The starting design is an antibody Fv, made of a VH and a VL chain, and it has no well-defined position on its target, a glutaredoxin from Bacillaceae. None of these binders has been made or assayed, so all structures and outcomes are computed.

Target: MQGKEVIVYVSDNCKECDRVKEYLELLGADYKLKNVTEERNFLKELQTRHIYATPATIINGEVILGFQKQKIENELYDLSIK

Starting design: VH: QVQLQESGPGLVKPSETLSLTCTVSGGSISNDDYIWGWIRQPPGKGLEWIGSIFDDGLTSYNPSLKSRVTISVDTSKNQFSLKMNSMTAADTAVYYCARTGLTRLGGLGPELAPLFDYWGQGTLVTVSS VL: QSALTQPPSVSGAPGQRVAISCTGSSANIGGGVSVHWYQQLPRTAPKLLIYGNSNRPSGVPDRFSGSQSGTSASLVITGLQPEDEADYFCQSDDLRLSAHVFGTGTKVTVL

Here is the predicted structure of the unmutated complex.
């Protein structure tokens, strides 16, 4: 987890976004929030990456759509196989 | 309703630049609900996305083509354009312009991943000496 | 440069059922990115057939259906008719490449 860049794109009124934030906090991960409802430039960041859903969690460049606990944990601990 | 029409030369010499224009009618490019794209299809083969442009000029390109592609928009003419440098025989294809529908601007969901709901008729571009 | 694999051809008699697979990876279909399907009649532009894995646009008959599971998607045509003879392409997005990706295409032949 140390040294991993974690960015979470979220929108307002998003229950799955809350679940991602809560899970990252449970795991003790630091993360940066980008709220696409508050800042349109964050929305365009997602769209140019071909991401059209929130929450979108980016861990060192790897994109996880929605609340996928196991994928988040695997990327934080480098356990996943692509 | 919305119609897209490609225009430009059908023959390009090797190493030269392809220049195509898509004219949109029955709708407005300045509508920020939509993204405008170029897709090509070599004869007898599959489809390849080249790139897309938003109403405000922001672009996204296929990484395999990015170094030689420029897409631009002219909202006053309701047109968007493709330039592709350093053409080779491998670039011979039918070139389509298309609209990418986003049904909920400001709302996000996986079912809103870009789909190409309107296509031009396509224009064959042959790269030959 | 397609990232999605389809069988090159499938065939069936009128009235039969055919299925077309579209196989991707964890970077696209397996990552939760929707799959769209296009029908391309000879010498015409592709036409949207199915979007968001399973939704039919207005005017598309209900004999066309789509589904997704794991890293793959499927288009099913029931009650096959002669006018269904065409090329069919799946499309998704690749989150690693940041690109729209199309399938290799499947020719449906009606016997």
């Amino acid at each position: 987890m140390q040294g991993k860049e974690v960015i979470v794109y979220v929108s307002d009124n998003c229950k799955e976004c809350d679940r991602v934030k809560e899970y990252l906090e449970l795991l003790g991960a630091d993360y940066k929030l980008k709220n696409v409802t508050e800042e349109r430039n964050f929305l365009k960041e997602l769209q140019t990456r071909h991401i059209y859903a929130t929450p979108a969690t980016i861990i060192n460049g790897e994109v996880i759509l929605g609340f996928q606990k196991q994928k988040i944990e695997n990327e934080l601990y480098d356990l996943s196989i692509k | 309703q919305v119609q897209l029409q490609e225009s430009g030369p059908g023959l390009v010499k090797p190493s030269e630049t392809l220049s195509l224009t898509c004219t949109v009618s029955g709708g407005s490019i300045s509508n920020d609900d939509y993204i405008w794209g170029w897709i090509r299809q070599p004869p007898g083969k599959g489809l390849e996305w080249i790139g897309s442009i938003f109403d405000d000029g922001l672009t996204s390109y296929n990484p395999s083509l990015k170094s030689r592609v420029t897409i631009s928009v002219d909202t006053s003419k309701n047109q968007f354009s493709l330039k592709m440098n350093s053409m080779t025989a491998a670039d011979t294809a039918v070139y389509y312009c298309a609209r990418t529908g986003l049904t909920r601007l400001g709302g996000l969901g996986p079912e809103l991943a870009p789909l190409f709901d309107y296509w031009g008729q396509g224009t064959l571009v042959t790269v030959s000496s | 440069q397609s990232a999605l694999t389809q069988p090159p051809s499938v065939s069936g008699a009128p009235g039969q059922r055919v299925a077309i697979s579209c196989t991707g990876s964890s970077a696209n279909i397996g990552g939760g990115v929707s799959v769209h399907w296009y029908q391309q009649l000879p010498r015409t532009a592709p036409k949207l057939l199915i979007y968001g894995n399973s939704n039919r646009p207005s005017g598309v008959p209900d004999r066309f259906s789509g589904s997704q599971s794991g890293t793959s998607a499927s288009l099913v045509i029931t009650g096959l008719q002669p006018e269904d003879e065409a090329d069919y392409f799946c499309q998704s997005d690749d989150l690693r490449l940041s690109a729209h990706v199309f399938g290799t295409g499947t020719k449906v032949t009606v016997l």

Numbering runs sequentially along each chain. Binder residues are marked VH or VL, and all others belong to the target.

What comes of changing VH aspartate 32 and VH leucine 108 both to tryptophan? The predicted effect is neutral. Large aromatic rings in CDR-H1 and CDR-H3 offer more surface to bury, but the placement remains uncertain, and the start stays the running best.

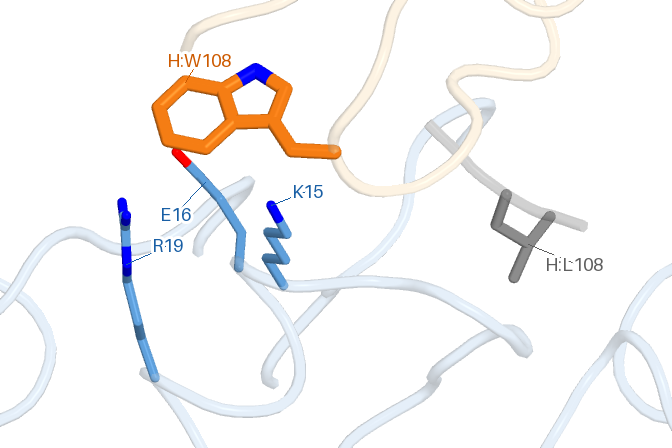
VH leucine 108 to tryptophan near Lys15, Glu16 and Arg19, old binder overlaid on the new pose, with the old side chain gray, the new orange and target residues blue. The close-ups each come from a single predicted structure, whose polar contacts are dashed; only those that persist from model to model count as bonds in the text.

How does a mutant with VL valine 33 to leucine and VL aspartate 93 to phenylalanine fare? The predicted effect is negative, and it is dropped. CDR-L1 and CDR-L3 gain hydrophobic bulk, but without a reliable pose there are no contacts to explain the decline.

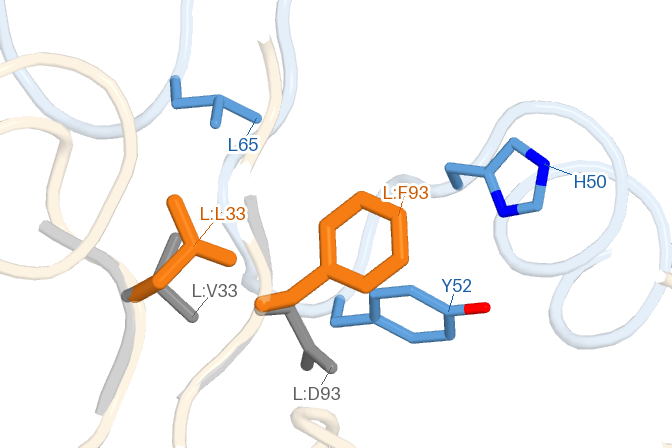
VL aspartate 93 to phenylalanine and valine 33 to leucine near His50, Tyr52 and Leu65, old binder overlaid.

What about VL aspartate 93 to glutamate with VL histidine 100 to threonine? Here the predicted effect is positive, and the mutant becomes the running best. A defined interface appears: VL Glu93 hydrogen-bonds to His50 and lies against Tyr52, while VL Thr100 grazes His50. Glutamate's extra methylene may give the carboxylate the reach it needs, and the smaller threonine may make room, though their shares cannot be separated.

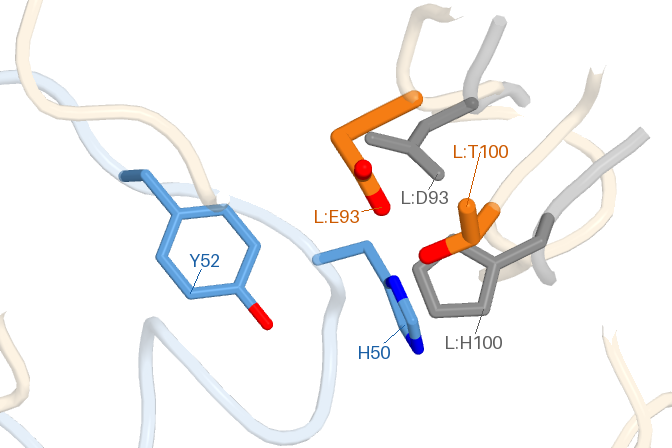
VL aspartate 93 to glutamate and histidine 100 to threonine beside His50 and Tyr52.

What happens with VH aspartate 55 to tyrosine and VH glycine 109 to arginine? The predicted effect is neutral, so neither is kept. In CDR-H2, VH Tyr55 brushes Lys44 where the aspartate had no lasting partner. In CDR-H3, VH Arg109 loses the glycine's faint contact with Tyr52 and Ala53. VL Glu93 also settles against His50, to no net benefit.

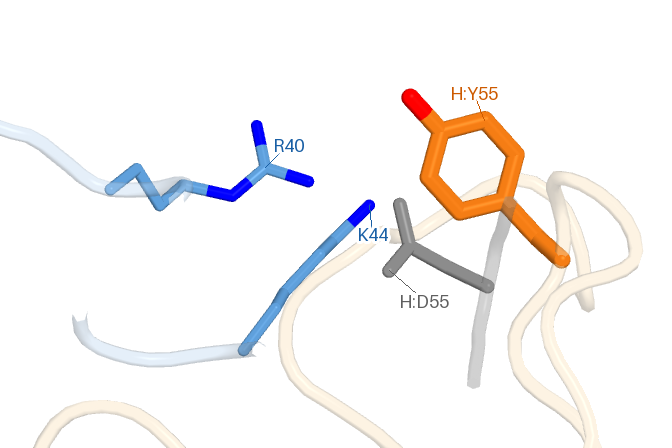
VH aspartate 55 to tyrosine near Arg40 and Lys44.

How do VH proline 114 to leucine and VL alanine 99 to asparagine compare? Their predicted effect is negative, and both are discarded. VH residue 114 rests against Tyr52 before and after, and VL residue 99 still only skims His50. VH Leu112 and VL Glu93 even gain packing, so the contacts leave this loss unexplained.

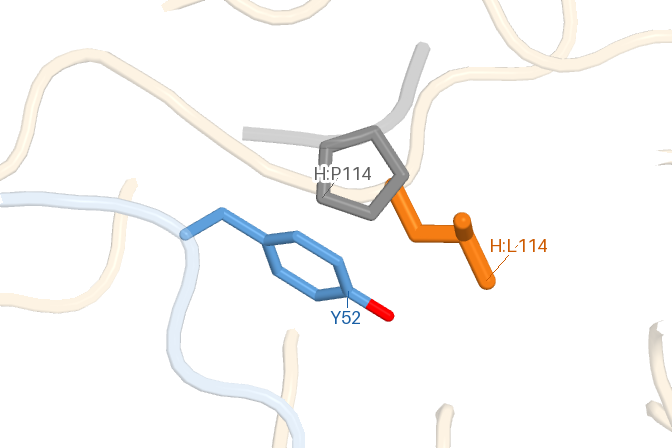
VH proline 114 to leucine beside Tyr52.

What follows from VH phenylalanine 54 to valine with VH glycine 109 to methionine? The predicted effect is negligible, and the running best stands. VH Val54 gives up the ring's packing against Gln47 and Thr48, while VH Met109 makes only a glancing contact with Tyr52. The ring may contribute little at this stage.

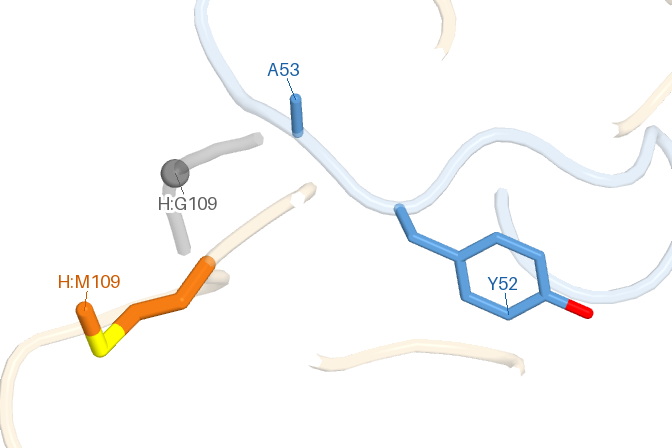
VH glycine 109 to methionine near Tyr52 and Ala53.

And VH proline 114 to alanine with VL serine 98 to glutamate? This pair has a positive predicted effect and is carried forward. VL Ser98 had a backbone hydrogen bond to His50; VL Glu98 instead lies along Arg49 and forms a salt bridge with it. VL Thr100 now makes a backbone bond to His50, and VH Ala114 preserves the Tyr52 contact. The new charge pair is a plausible cause, although the alanine may also help.

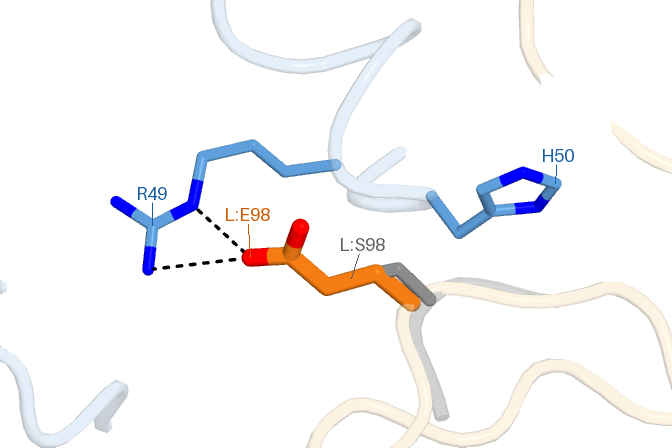
VL serine 98 to glutamate beside Arg49 and His50.

What do VH aspartate 55 to glutamate and VL leucine 95 to serine do? The predicted effect is negative, so the running best is unchanged. VH Asp55 by now has a salt bridge to Lys44, which glutamate retains. VL Ser95 still meets Leu65, but offers much less nonpolar surface than leucine. The binder shifts, bringing VL Val33 against Tyr52 and costing VH Asp32 its packing with Arg40. Either mutation could be responsible.

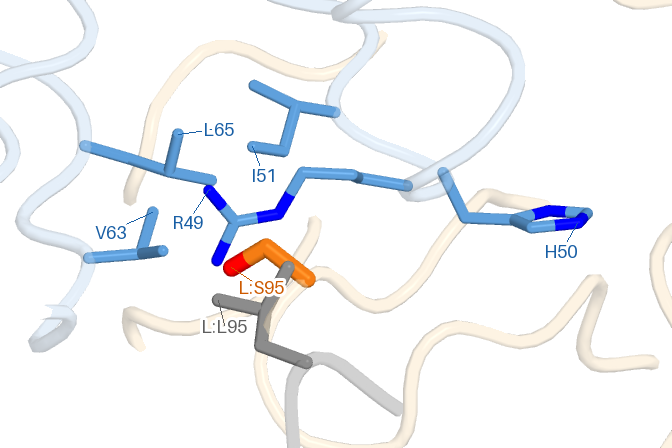
VL leucine 95 to serine near His50, Val63 and Leu65.

How does the design respond to VH leucine 105 to histidine and VL leucine 95 to tyrosine? A negative effect is predicted, and the mutant is set aside. VH His105 loses the leucine's light contact with Val36 and Thr37. VL Tyr95 covers Val63 as well as Leu65, and VL Arg96 gains a salt bridge to Glu62, while nearing the like-charged Lys71. Meanwhile VL Glu98 loses its packing and salt bridge with Arg49, which may outweigh those gains.

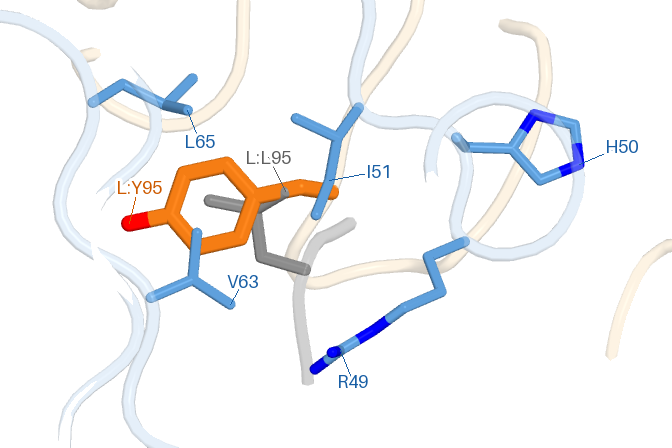
VL leucine 95 to tyrosine near Arg49, Val63 and Leu65.

What about VH leucine 102 to arginine with VH leucine 108 to serine? The predicted effect is positive, giving a new running best. VH Leu102 had brushed Gln47 and VH Leu108 had rested against Leu43, yet neither replacement holds a contact. Polar residues may suit exposed parts of CDR-H3, but the contacts do not account for the gain.

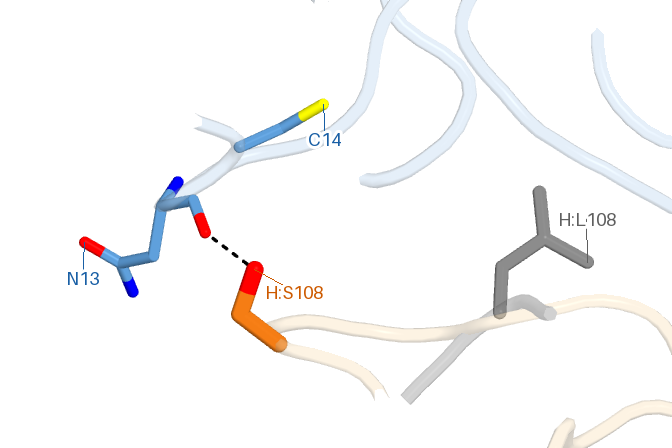
VH leucine 108 to serine near Asn13 and Cys14, old binder overlaid.

What results from VL glutamate 93 to aspartate and VL threonine 100 to arginine? The predicted effect is strongly negative, and both are rejected. Both old residues hydrogen-bonded to His50, whereas the new ones only lie against Tyr52. VL Glu98 also loses packing with Arg49. Aspartate may be too short and arginine too bulky to maintain the bonds around His50.

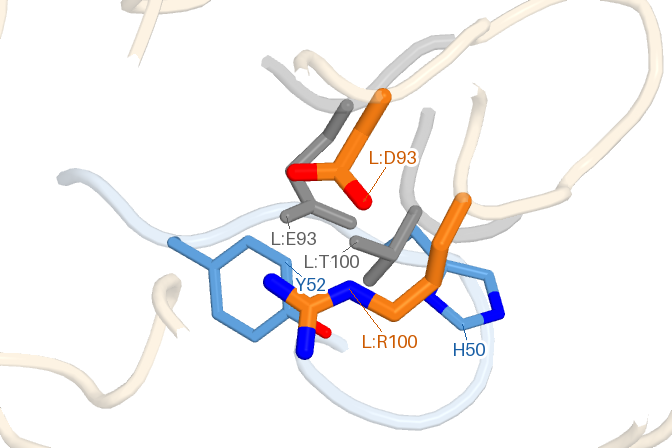
VL glutamate 93 to aspartate and threonine 100 to arginine beside His50 and Tyr52.

How does VH arginine 104 to serine with VH serine 108 to histidine turn out? The predicted effect is neutral, and neither is adopted. VH residue 104 has no stable partner in either form. VH His108 reaches Gly66 where the serine was free, but an added contact need not mean a better design.

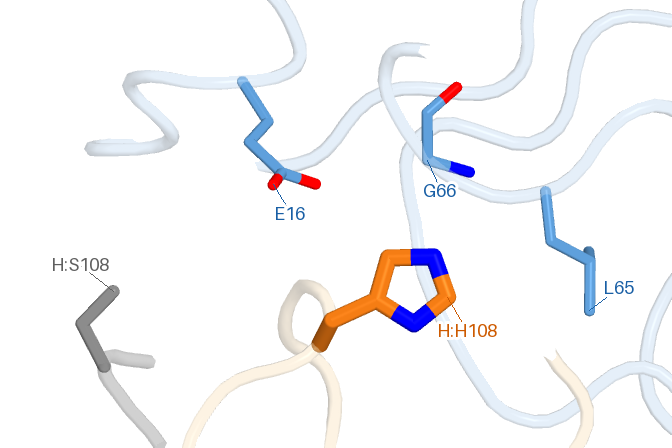
VH serine 108 to histidine near Glu16, Leu65 and Gly66, old binder overlaid.

And VH proline 110 to glutamate with VH alanine 113 to glycine? No appreciable effect is predicted, so the running best remains. VH residue 110 trades a fleeting contact with Ser11 for equally faint ones with Tyr52, Ala53 and Thr54. VH residue 113 skims Tyr52 either way. Both positions seem peripheral.

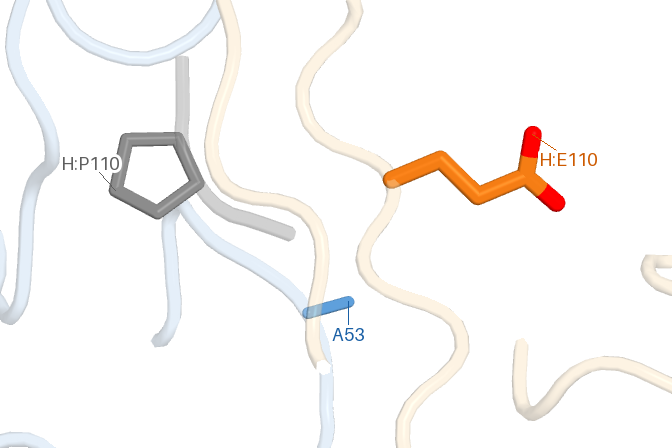
VH proline 110 to glutamate near Ala53, old binder overlaid.

What comes of VH glutamate 111 to tryptophan and VH leucine 112 to proline? Their predicted effect is positive, and this mutant takes over as the running best. VH Glu111 had no regular partner, while VH Trp111 nestles against Arg40 and Leu43; its broad ring suits both an arginine side chain and a hydrophobic one. VH Pro112 exchanges the leucine's packing with Leu43 and Tyr52 for a backbone hydrogen bond to Gln47. VH Gly107 also gains a main-chain bond with Asp12, suggesting that the pair reshapes CDR-H3.

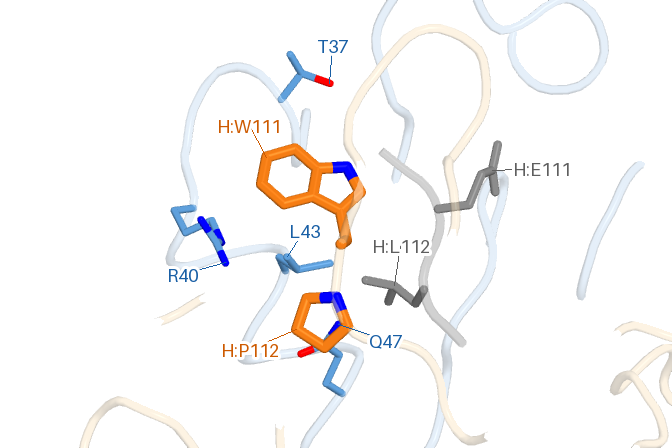
VH glutamate 111 to tryptophan and leucine 112 to proline near Arg40, Leu43 and Gln47, old binder overlaid.

What happens with VH glycine 107 to glutamate and VL threonine 100 to valine? The mutant is dropped, with a large negative predicted effect. VH Glu107 loses the glycine's main-chain bonds to Asp12 and Asn13, perhaps because a side chain, especially an acidic one, fits poorly there. VL Val100, similar to threonine in size but lacking its hydroxyl, loses the backbone bond to His50 and only grazes it. New packing by VH Thr103 and VH Trp111 does not compensate.

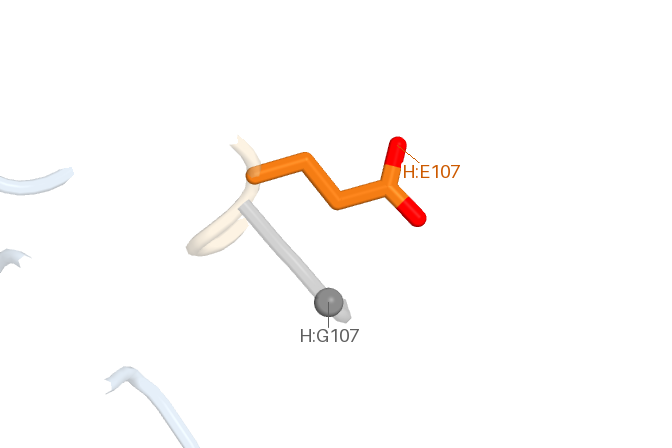
VH glycine 107 to glutamate, old binder overlaid, with no target residue near enough to draw.

How do VL leucine 95 to phenylalanine and VL glutamate 98 to threonine fare? The predicted effect is sharply negative, and neither is retained. VL Phe95 covers Val63 and Leu65 as the leucine did, and VH Trp111 adds contact with Ala53. VL Thr98 still touches Arg49 but loses both the salt bridge and the backbone bond to His50. Those losses are the likelier cause, though the phenylalanine is not tested alone.

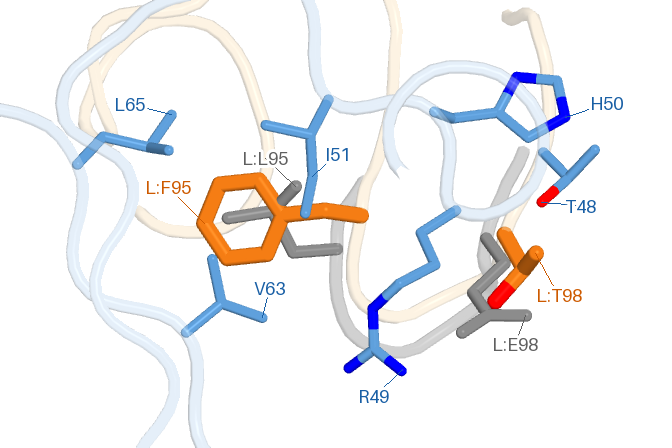
VL leucine 95 to phenylalanine and glutamate 98 to threonine near Arg49, His50, Val63 and Leu65.

The best design overall carries VH Arg102, Ser108, Trp111, Pro112 and Ala114, with VL Glu93, Glu98 and Thr100. It is predicted to be far better than the start and has a confidently modelled interface.

Final design: VH: QVQLQESGPGLVKPSETLSLTCTVSGGSISNDDYIWGWIRQPPGKGLEWIGSIFDDGLTSYNPSLKSRVTISVDTSKNQFSLKMNSMTAADTAVYYCARTGRTRLGGSGPWPAALFDYWGQGTLVTVSS VL: QSALTQPPSVSGAPGQRVAISCTGSSANIGGGVSVHWYQQLPRTAPKLLIYGNSNRPSGVPDRFSGSQSGTSASLVITGLQPEDEADYFCQSEDLRLEATVFGTGTKVTVL

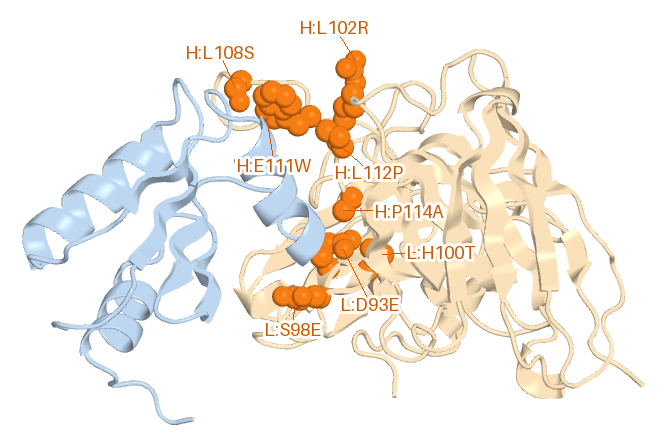
The whole final complex, target pale blue and binder pale orange, with side chains that differ from the start as orange spheres.

What does this target want from a binder? Since the mutations came in pairs, individual roles are inferred. The predictions favor a polar CDR-L3 around His50 and Arg49: glutamate at VL 93 to reach the histidine, threonine at VL 100 beside it, and glutamate at VL 98 to pair with the arginine. Leucine at VL 95 covers Val63 and Leu65; mutants with serine, tyrosine or phenylalanine there all do worse.

In CDR-H3, the predictions favor glycine at VH 107 for main-chain bonds to Asp12 and Asn13, a large aromatic at VH 111 against Arg40 and Leu43, proline at VH 112 by Gln47, and a small residue at VH 114 against Tyr52. VH Asp32 and VH Asp55 add salt bridges to Arg40 and Lys44. The modelled outcomes argue against shortening VL 93, putting bulky or nonpolar residues at VL 100, removing the charge at VL 98, giving VH 107 an acidic side chain, or gaining packing at the expense of the bonds to His50 and Arg49.